# A nanobody against a Sigma-70 family RNA polymerase sigma factor

Target sigma factor: MTAAPGPGPRNGPPLGSRPARAPSDGRDPHDPGVSLARAALAGDTLAIQDLLAHLAPYVARICGPIALDDGPDAAQEALVAVFRSLRTLREPAALYGWTRAIAVREAVRVARRAARARPAELADLPAPDDPELAADIRDVLTRLSPEHRAVLVLRDLEGLDERAASRLLDIPAGTVKSRLHRARESFRKAWSA

Starting nanobody, numbered sequentially along the chain: QVQLQESGGGLVQPGGSLRLSCAASGSISSFIFMGWYRQTPGNQRELVATIDSDGRTDYADSLKGRFTISRENAENTVYLQMNSLKPEDTAIYYCKYLLIGGRRPFAGYWGQGTQVTVSS

Every structure and binding effect described here is a computed prediction, and none has been measured.

## CDR1, CDR3 and the helix carrying target Trp191

Q: What does F31I+F33M, in the binder's CDR1 loop, do to the starting design?

A: It is predicted to improve binding. Binder Phe31 only grazes target Asp156, and Ile31 has no steady partner. Binder Phe33 lies against target Phe187, Arg188 and Trp191, while Met33 trades Phe187 for Arg184, its flexible chain perhaps suiting the arginines' hydrocarbon stems. As the pose shifts, binder Ile32 meets target Asp156 and binder Ser30 loses its hydrogen bond to that residue's backbone. Neither swap can be credited alone. Both carry forward into the incumbent, the best design so far, from which each step starts.

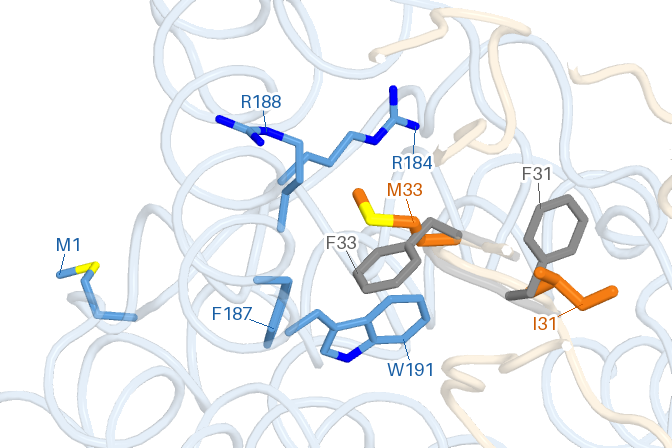
F31I+F33M is shown near target Arg184, Phe187, Arg188 and Trp191, with old side chains gray, new ones orange and target residues blue. Throughout, dashed lines are the polar contacts of just the one model drawn; only those that persist from model to model count as bonds in the text.

Q: How does S27D+L98F, spanning CDR1 and CDR3, compare?

A: It scores far below the incumbent and is dropped. Binder Ser27 merely brushes target Ser17, but binder Leu98 nestles against the hydrophobic target residues Ile137, Phe187 and Trp191. A rigid ring may fit there less well than leucine, though the variant cannot be placed reliably enough to tell.

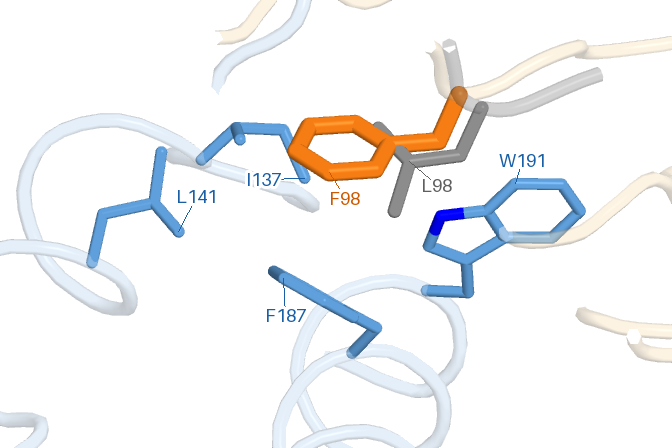
L98F is shown with target Ile137, Leu141, Phe187 and Trp191.

Q: What about I28L+L98F, with a different CDR1 swap?

A: This step is predicted to impair binding greatly, again leaving the pose uncertain. Binder Ile28 has no lasting target contact, and leucine is a mild replacement. Suspicion therefore falls on the shared L98F, although it is never tested alone.

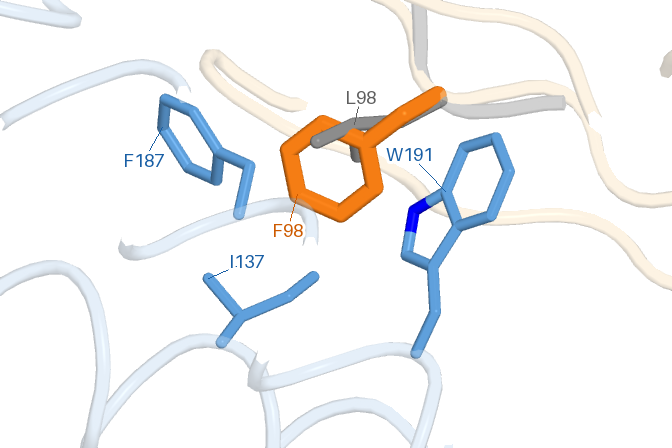
L98F appears beside target Ile137, Phe187 and Trp191.

## The rim and the polar contacts of CDR2

Q: Where does S29F+R104D, in CDR1 and CDR3, land?

A: It scores far below the incumbent, with no dependable pose. Binder Ser29 skims target Pro19. Binder Arg104 only skims target Asp130 in the incumbent, but forms salt bridges with target Asp130 and Glu132 in the starting design. An aspartate could be repelled by those acids, or the new ring at 29 could be the problem.

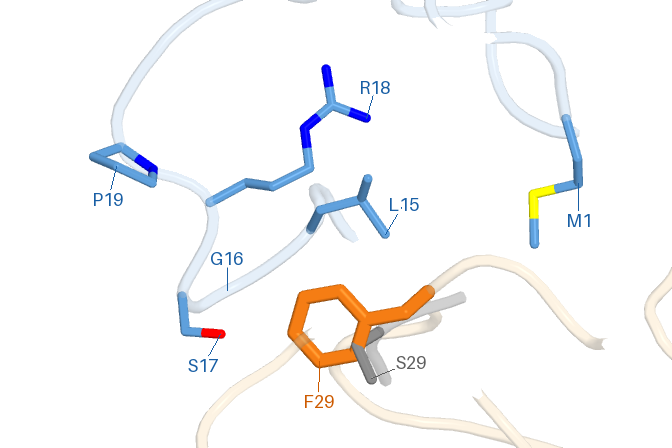
S29F is drawn with the target stretch from Leu15 to Pro19.

Q: What follows from S53R+Y109K, which adds positive charge to CDR2 and CDR3?

A: The pair is predicted to impair binding severely. Binder Ser53 hydrogen-bonds to target Asp156 and Arg184, whereas binder Tyr109 has no stable contact. The variant's placement is unresolved, but a long cation at 53 plausibly crowds the site and repels target Arg184.

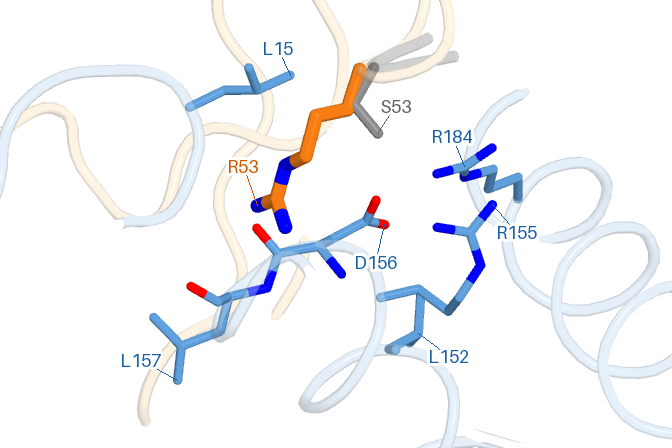
S53R, laid onto the earlier design's pose, is shown with target Arg155, Asp156, Leu157 and Arg184.

Q: How does D52S+G102W fare in the same two loops?

A: It scores far below the incumbent and finds no convincing pose. Binder Asp52 rests against target Arg184 in a salt bridge, which neutral serine cannot form. Binder Gly102 just reaches target Pro19, and tryptophan adds bulk while restricting the backbone. Either swap could be responsible.

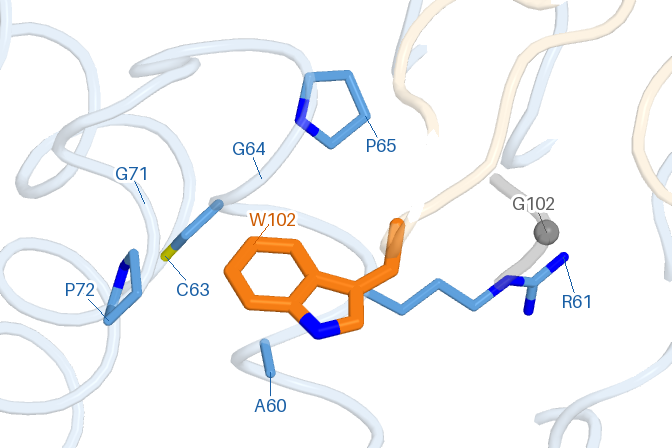
G102W is overlaid on the earlier design's pose near target Arg61, Gly64 and Pro65.

Q: And two glutamates, D58E+K96E, in CDR2 and CDR3?

A: They are predicted to impair binding sharply. Binder Asp58 forms a salt bridge with target Arg188 but also lies near target Glu185, so a longer acid might meet more repulsion. Binder Lys96 leans on target Trp191, whose ring generally suits a cation better than an anion. Without a trustworthy pose, both explanations remain guesses.

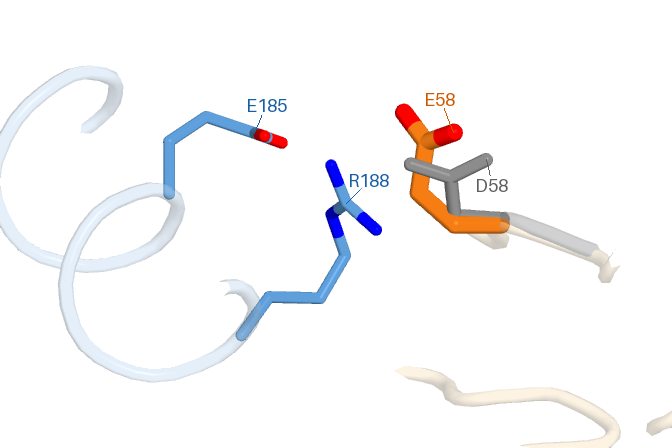
D58E, placed on the earlier design's pose, appears with target Glu185 and Arg188.

## Packing across the binding loops

Q: What is the effect of I32N+P105M, in CDR1 and CDR3?

A: The variant scores far below the incumbent, and its contacts cannot be assigned. Binder Ile32 sits against target Asp156 and Phe187, and binder Pro105 against target Gly64 and Pro65. Asparagine gives up hydrophobic surface, while losing proline may loosen CDR3.

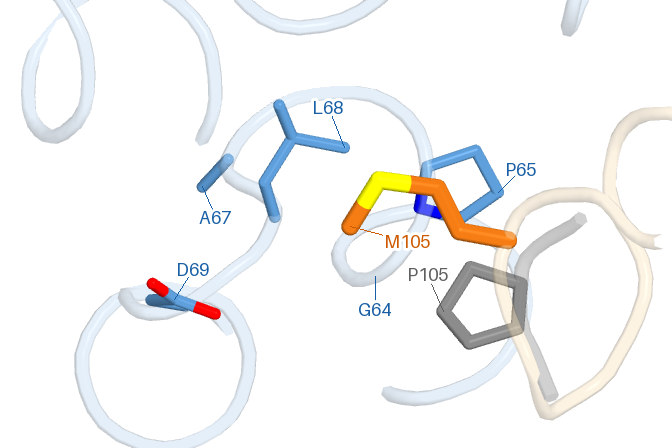
P105M is superimposed on the earlier design's pose beside target Gly64, Pro65 and Leu68.

Q: How do two CDR1 leucines, S27L+S29L, change things?

A: They are predicted to impair binding greatly, and no clear pose emerges. The binder's two serines make only glancing contact with target Ser17 and Pro19, which does not explain so large a loss.

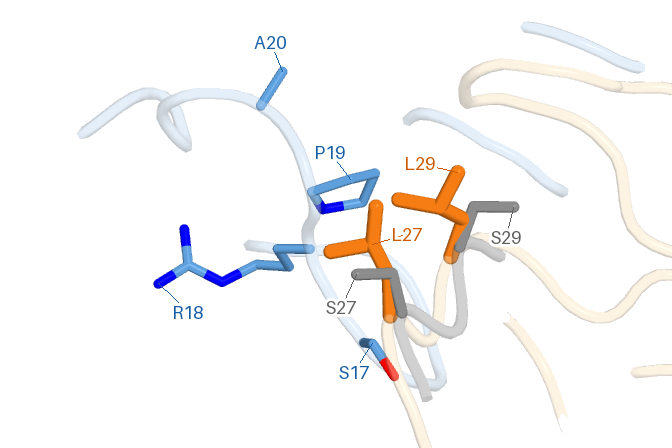
S27L+S29L, laid onto the earlier design's pose, is shown along target Ser17 to Ala20.

Q: What happens with S30M+R104Y, in CDR1 and CDR3?

A: This step scores far below the incumbent, without a reliable placement. Binder Ser30 lies against target Leu157, which might seem to invite methionine. Tyrosine at 104, meanwhile, removes a positive charge near target Asp130. Their effects cannot be separated.

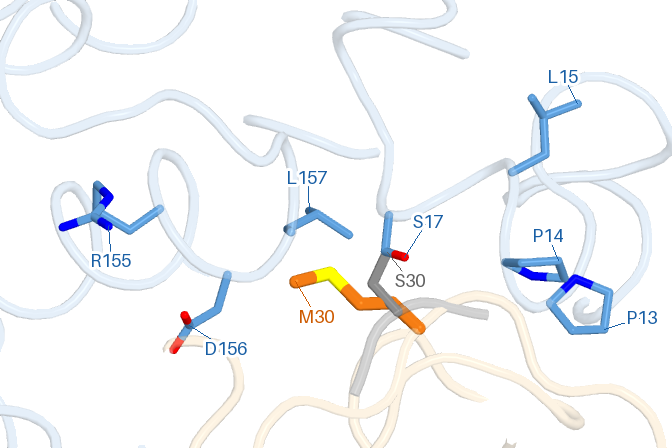
S30M is drawn with target Leu15, Arg155, Asp156 and Leu157.

Q: Where does D52N+L98W, in CDR2 and CDR3, stand?

A: It is predicted to impair binding heavily, and its pose is unsettled. Asparagine keeps the shape of binder Asp52 but lacks the charge that pairs with target Arg184. Tryptophan may fit poorly where binder Leu98 meets target Ile137, Phe187 and Trp191. The incumbent still carries only F31I+F33M.

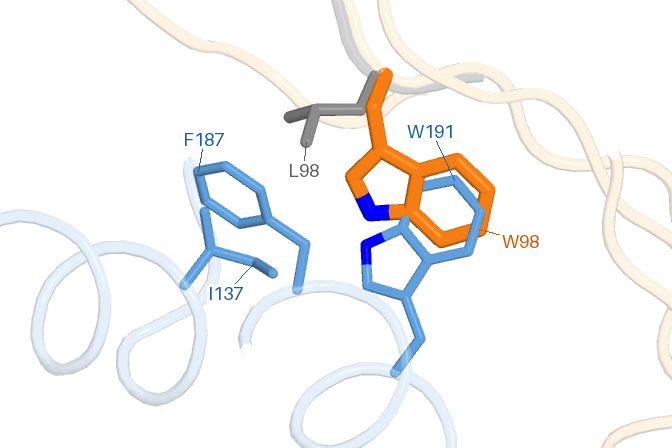
L98W is set on the earlier design's pose among target Ile137, Phe187 and Trp191.

Q: What does S30R+Y97S, in CDR1 and CDR3, bring?

A: It scores far above the incumbent. Where binder Ser30 touches target Leu157, Arg30 lies against target Asp156 and hydrogen-bonds to its backbone. A positive side chain may suit that acidic neighbour. Binder residue 97 only grazes target Trp191 as either tyrosine or serine, so any effect there is probably indirect.

The pose also shifts. Binder Ile32 gains target Arg184, binder Pro105 gains target Glu132, and binder Tyr37 hydrogen-bonds to the backbone of target Arg188. In exchange, binder Leu47, Ser53 and Ile100 lose their contacts with target Ser192, Asp156 and Pro65, respectively. The credit belongs to the pair, and both swaps join the incumbent.

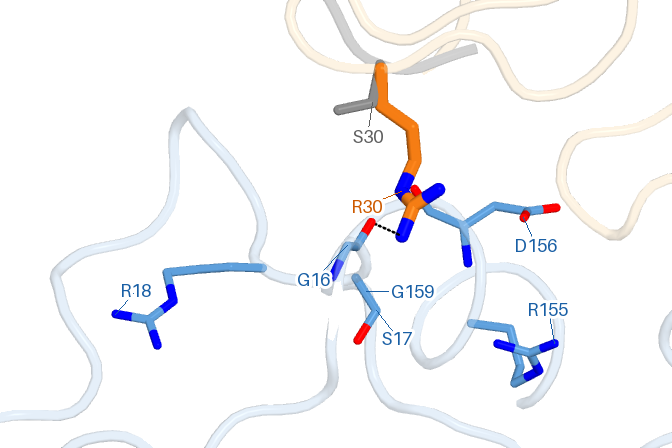
S30R is shown near target Arg155, Asp156 and Gly159, with the old binder laid onto the new pose.

## The base of CDR3 and the neighbouring loops

Q: How does S97Y+G108T fare, restoring one CDR3 residue and enlarging another?

A: It is predicted to impair binding greatly. Binder Tyr97 still hardly reaches target Trp191. Binder Gly108 brushes target Ile137, whereas Thr108 presses on target Trp191, which binder Trp110 no longer does. Binder Tyr37 loses its hydrogen bond to target Arg188, and binder Asp58 nears the like-charged target Glu185. Threonine may displace a more useful contact, but the reversal at 97 could also matter.

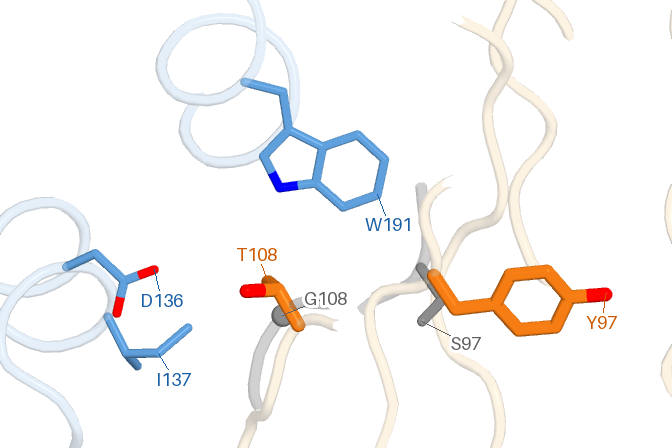
S97Y+G108T appears with target Asp136, Ile137 and Trp191.

Q: What if the reversal is in CDR1 instead, as R30S+G108T?

A: This too scores far below the incumbent. Binder Ser30 keeps the hydrogen bond to the backbone of target Asp156 but lacks arginine's packing. Binder Thr108 only skims target Asp136, Ile137 and Trp191. Target Trp191 gains binder Thr50 and takes over the hydrogen bond from binder Tyr37, yet again loses binder Trp110. Since both reversals include G108T, neither reveals what Arg30 or Ser97 is worth alone.

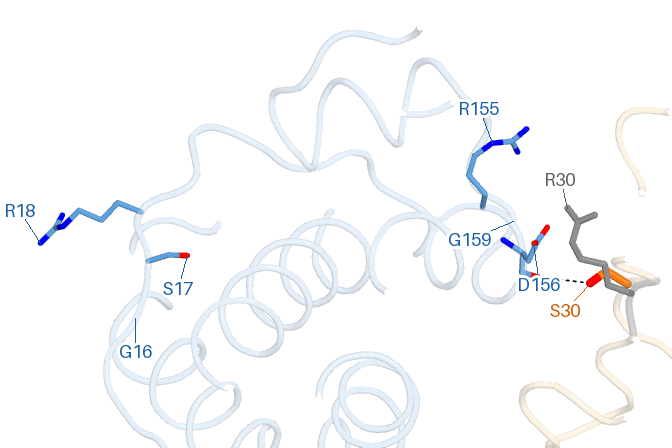
R30S is drawn beside target Arg155, Asp156 and Gly159.

Q: What comes of L98I+I100Q, both in CDR3?

A: The step is predicted to impair binding severely. Binder Ile98 retains leucine's contacts with target Phe187 and Trp191, although binder Met33 loses the latter. Binder Ile100 rests on target Leu157, while Gln100 finds no steady partner. A polar amide probably suits that nonpolar spot poorly, and altered branching at 98 may contribute.

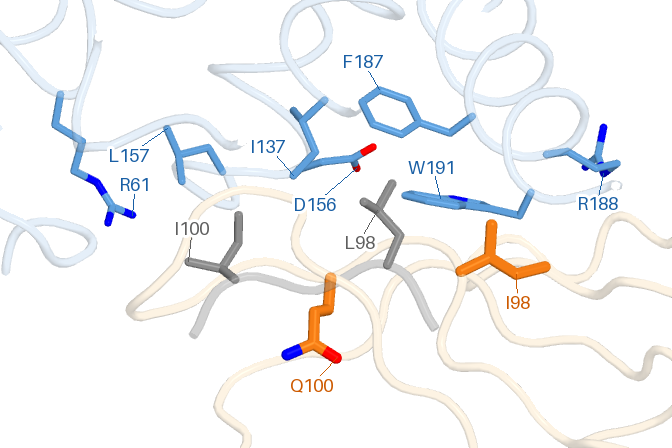
L98I+I100Q is shown with target Asp156, Leu157, Phe187 and Trp191.

Q: How does D54S+G108M, in CDR2 and CDR3, compare?

A: It scores far below the incumbent. Binder Asp54 forms salt bridges with target Arg155 and Arg184, whereas Ser54 scarcely reaches the latter. Binder Met108 now lies against target Asp136, Ile137 and Trp191. In the shifted pose, binder Ile32 leaves target Arg184, binder Trp110 leaves target Trp191, and binder Asp58 approaches target Glu185. The added packing apparently cannot repay these costs.

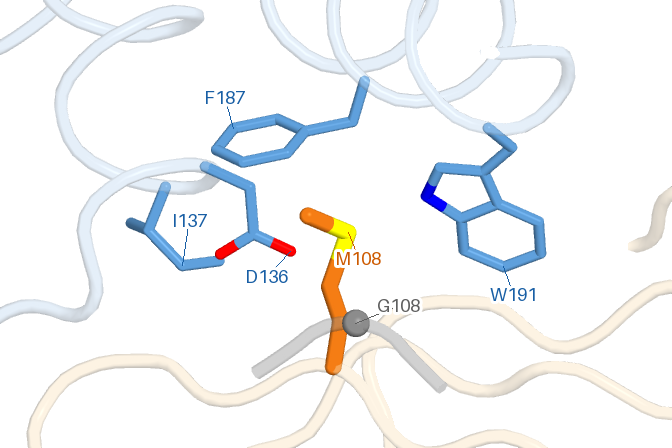
G108M appears among target Asp136, Ile137, Phe187 and Trp191.

Q: What about redistributing bulk within CDR3 through K96Y+L98A?

A: That is predicted to impair binding sharply, leaving no credible pose. Alanine is probably too short to cover target Phe187 and Trp191 as binder Leu98 does, and tyrosine removes the charge of binder Lys96 beside that tryptophan. Larger, smaller and differently branched residues at 98 all accompany losses, suggesting a site matched to leucine's shape.

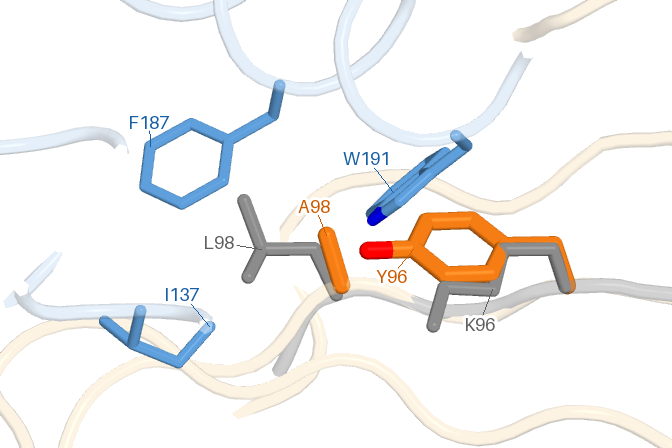
K96Y+L98A is overlaid on the earlier design's pose with target Ile137, Phe187 and Trp191.

Q: Where does R30S+G108D, in CDR1 and CDR3, come out?

A: It scores far below the incumbent, and the pose moves. Binder Ser30 still bonds to the backbone of target Asp156, but its packing passes to target Leu157. Binder Asp108 and Phe106 meet target Leu133, an unpromising partner for a charged side chain. Binder Tyr37 switches its hydrogen bond from target Arg188 to Trp191, binder Leu47 regains target Ser192, and binder Ile32 and Pro105 lose target Arg184 and Leu157, respectively. Either swap could drive this partial return to the earlier contacts.

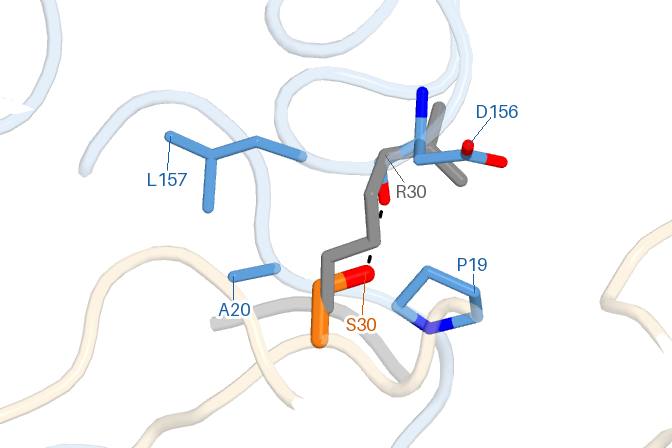
R30S is shown near target Pro19, Asp156 and Leu157, with the old binder laid onto the new pose.

## The whole interface

The best design overall carries S30R+F31I+F33M+Y97S. It scores far above the start, and its predicted interface is moderately confident.

Final nanobody: QVQLQESGGGLVQPGGSLRLSCAASGSISRIIMMGWYRQTPGNQRELVATIDSDGRTDYADSLKGRFTISRENAENTVYLQMNSLKPEDTAIYYCKSLLIGGRRPFAGYWGQGTQVTVSS

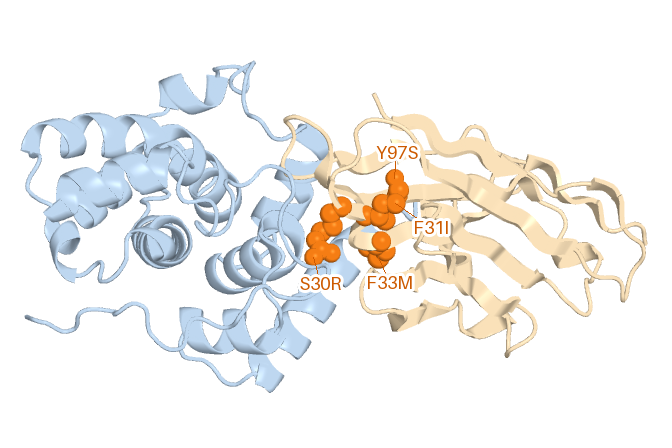
The final complex is shown with the target pale blue, the binder pale orange and the side chains that differ from the start as orange spheres.

The predictions favor a binder that covers target Phe187 and Trp191 with well-fitted nonpolar surface. Binder Leu98 touches both, while binder Met33, Tyr37, Lys96 and Trp110 gather around the tryptophan. Nonpolar binder Ile100, Pro105 and Phe106 cover a second patch around target Leu157.

They also favor acids at binder 52 and 54, facing target Arg184 and Arg155, with a small hydrogen-bonding serine at 53. At target Asp156, the preferred arrangement uses binder Arg30 and Ile32, with Arg30 supported only in combination with Ser97.

The predictions argue against neutralizing those CDR2 acids, reshaping binder Leu98, making binder Ile32 or Ile100 polar, adding bulk at binder Ser29, or giving binder Gly108 a side chain. Because every step pairs two swaps, each of these single-position preferences remains an inference.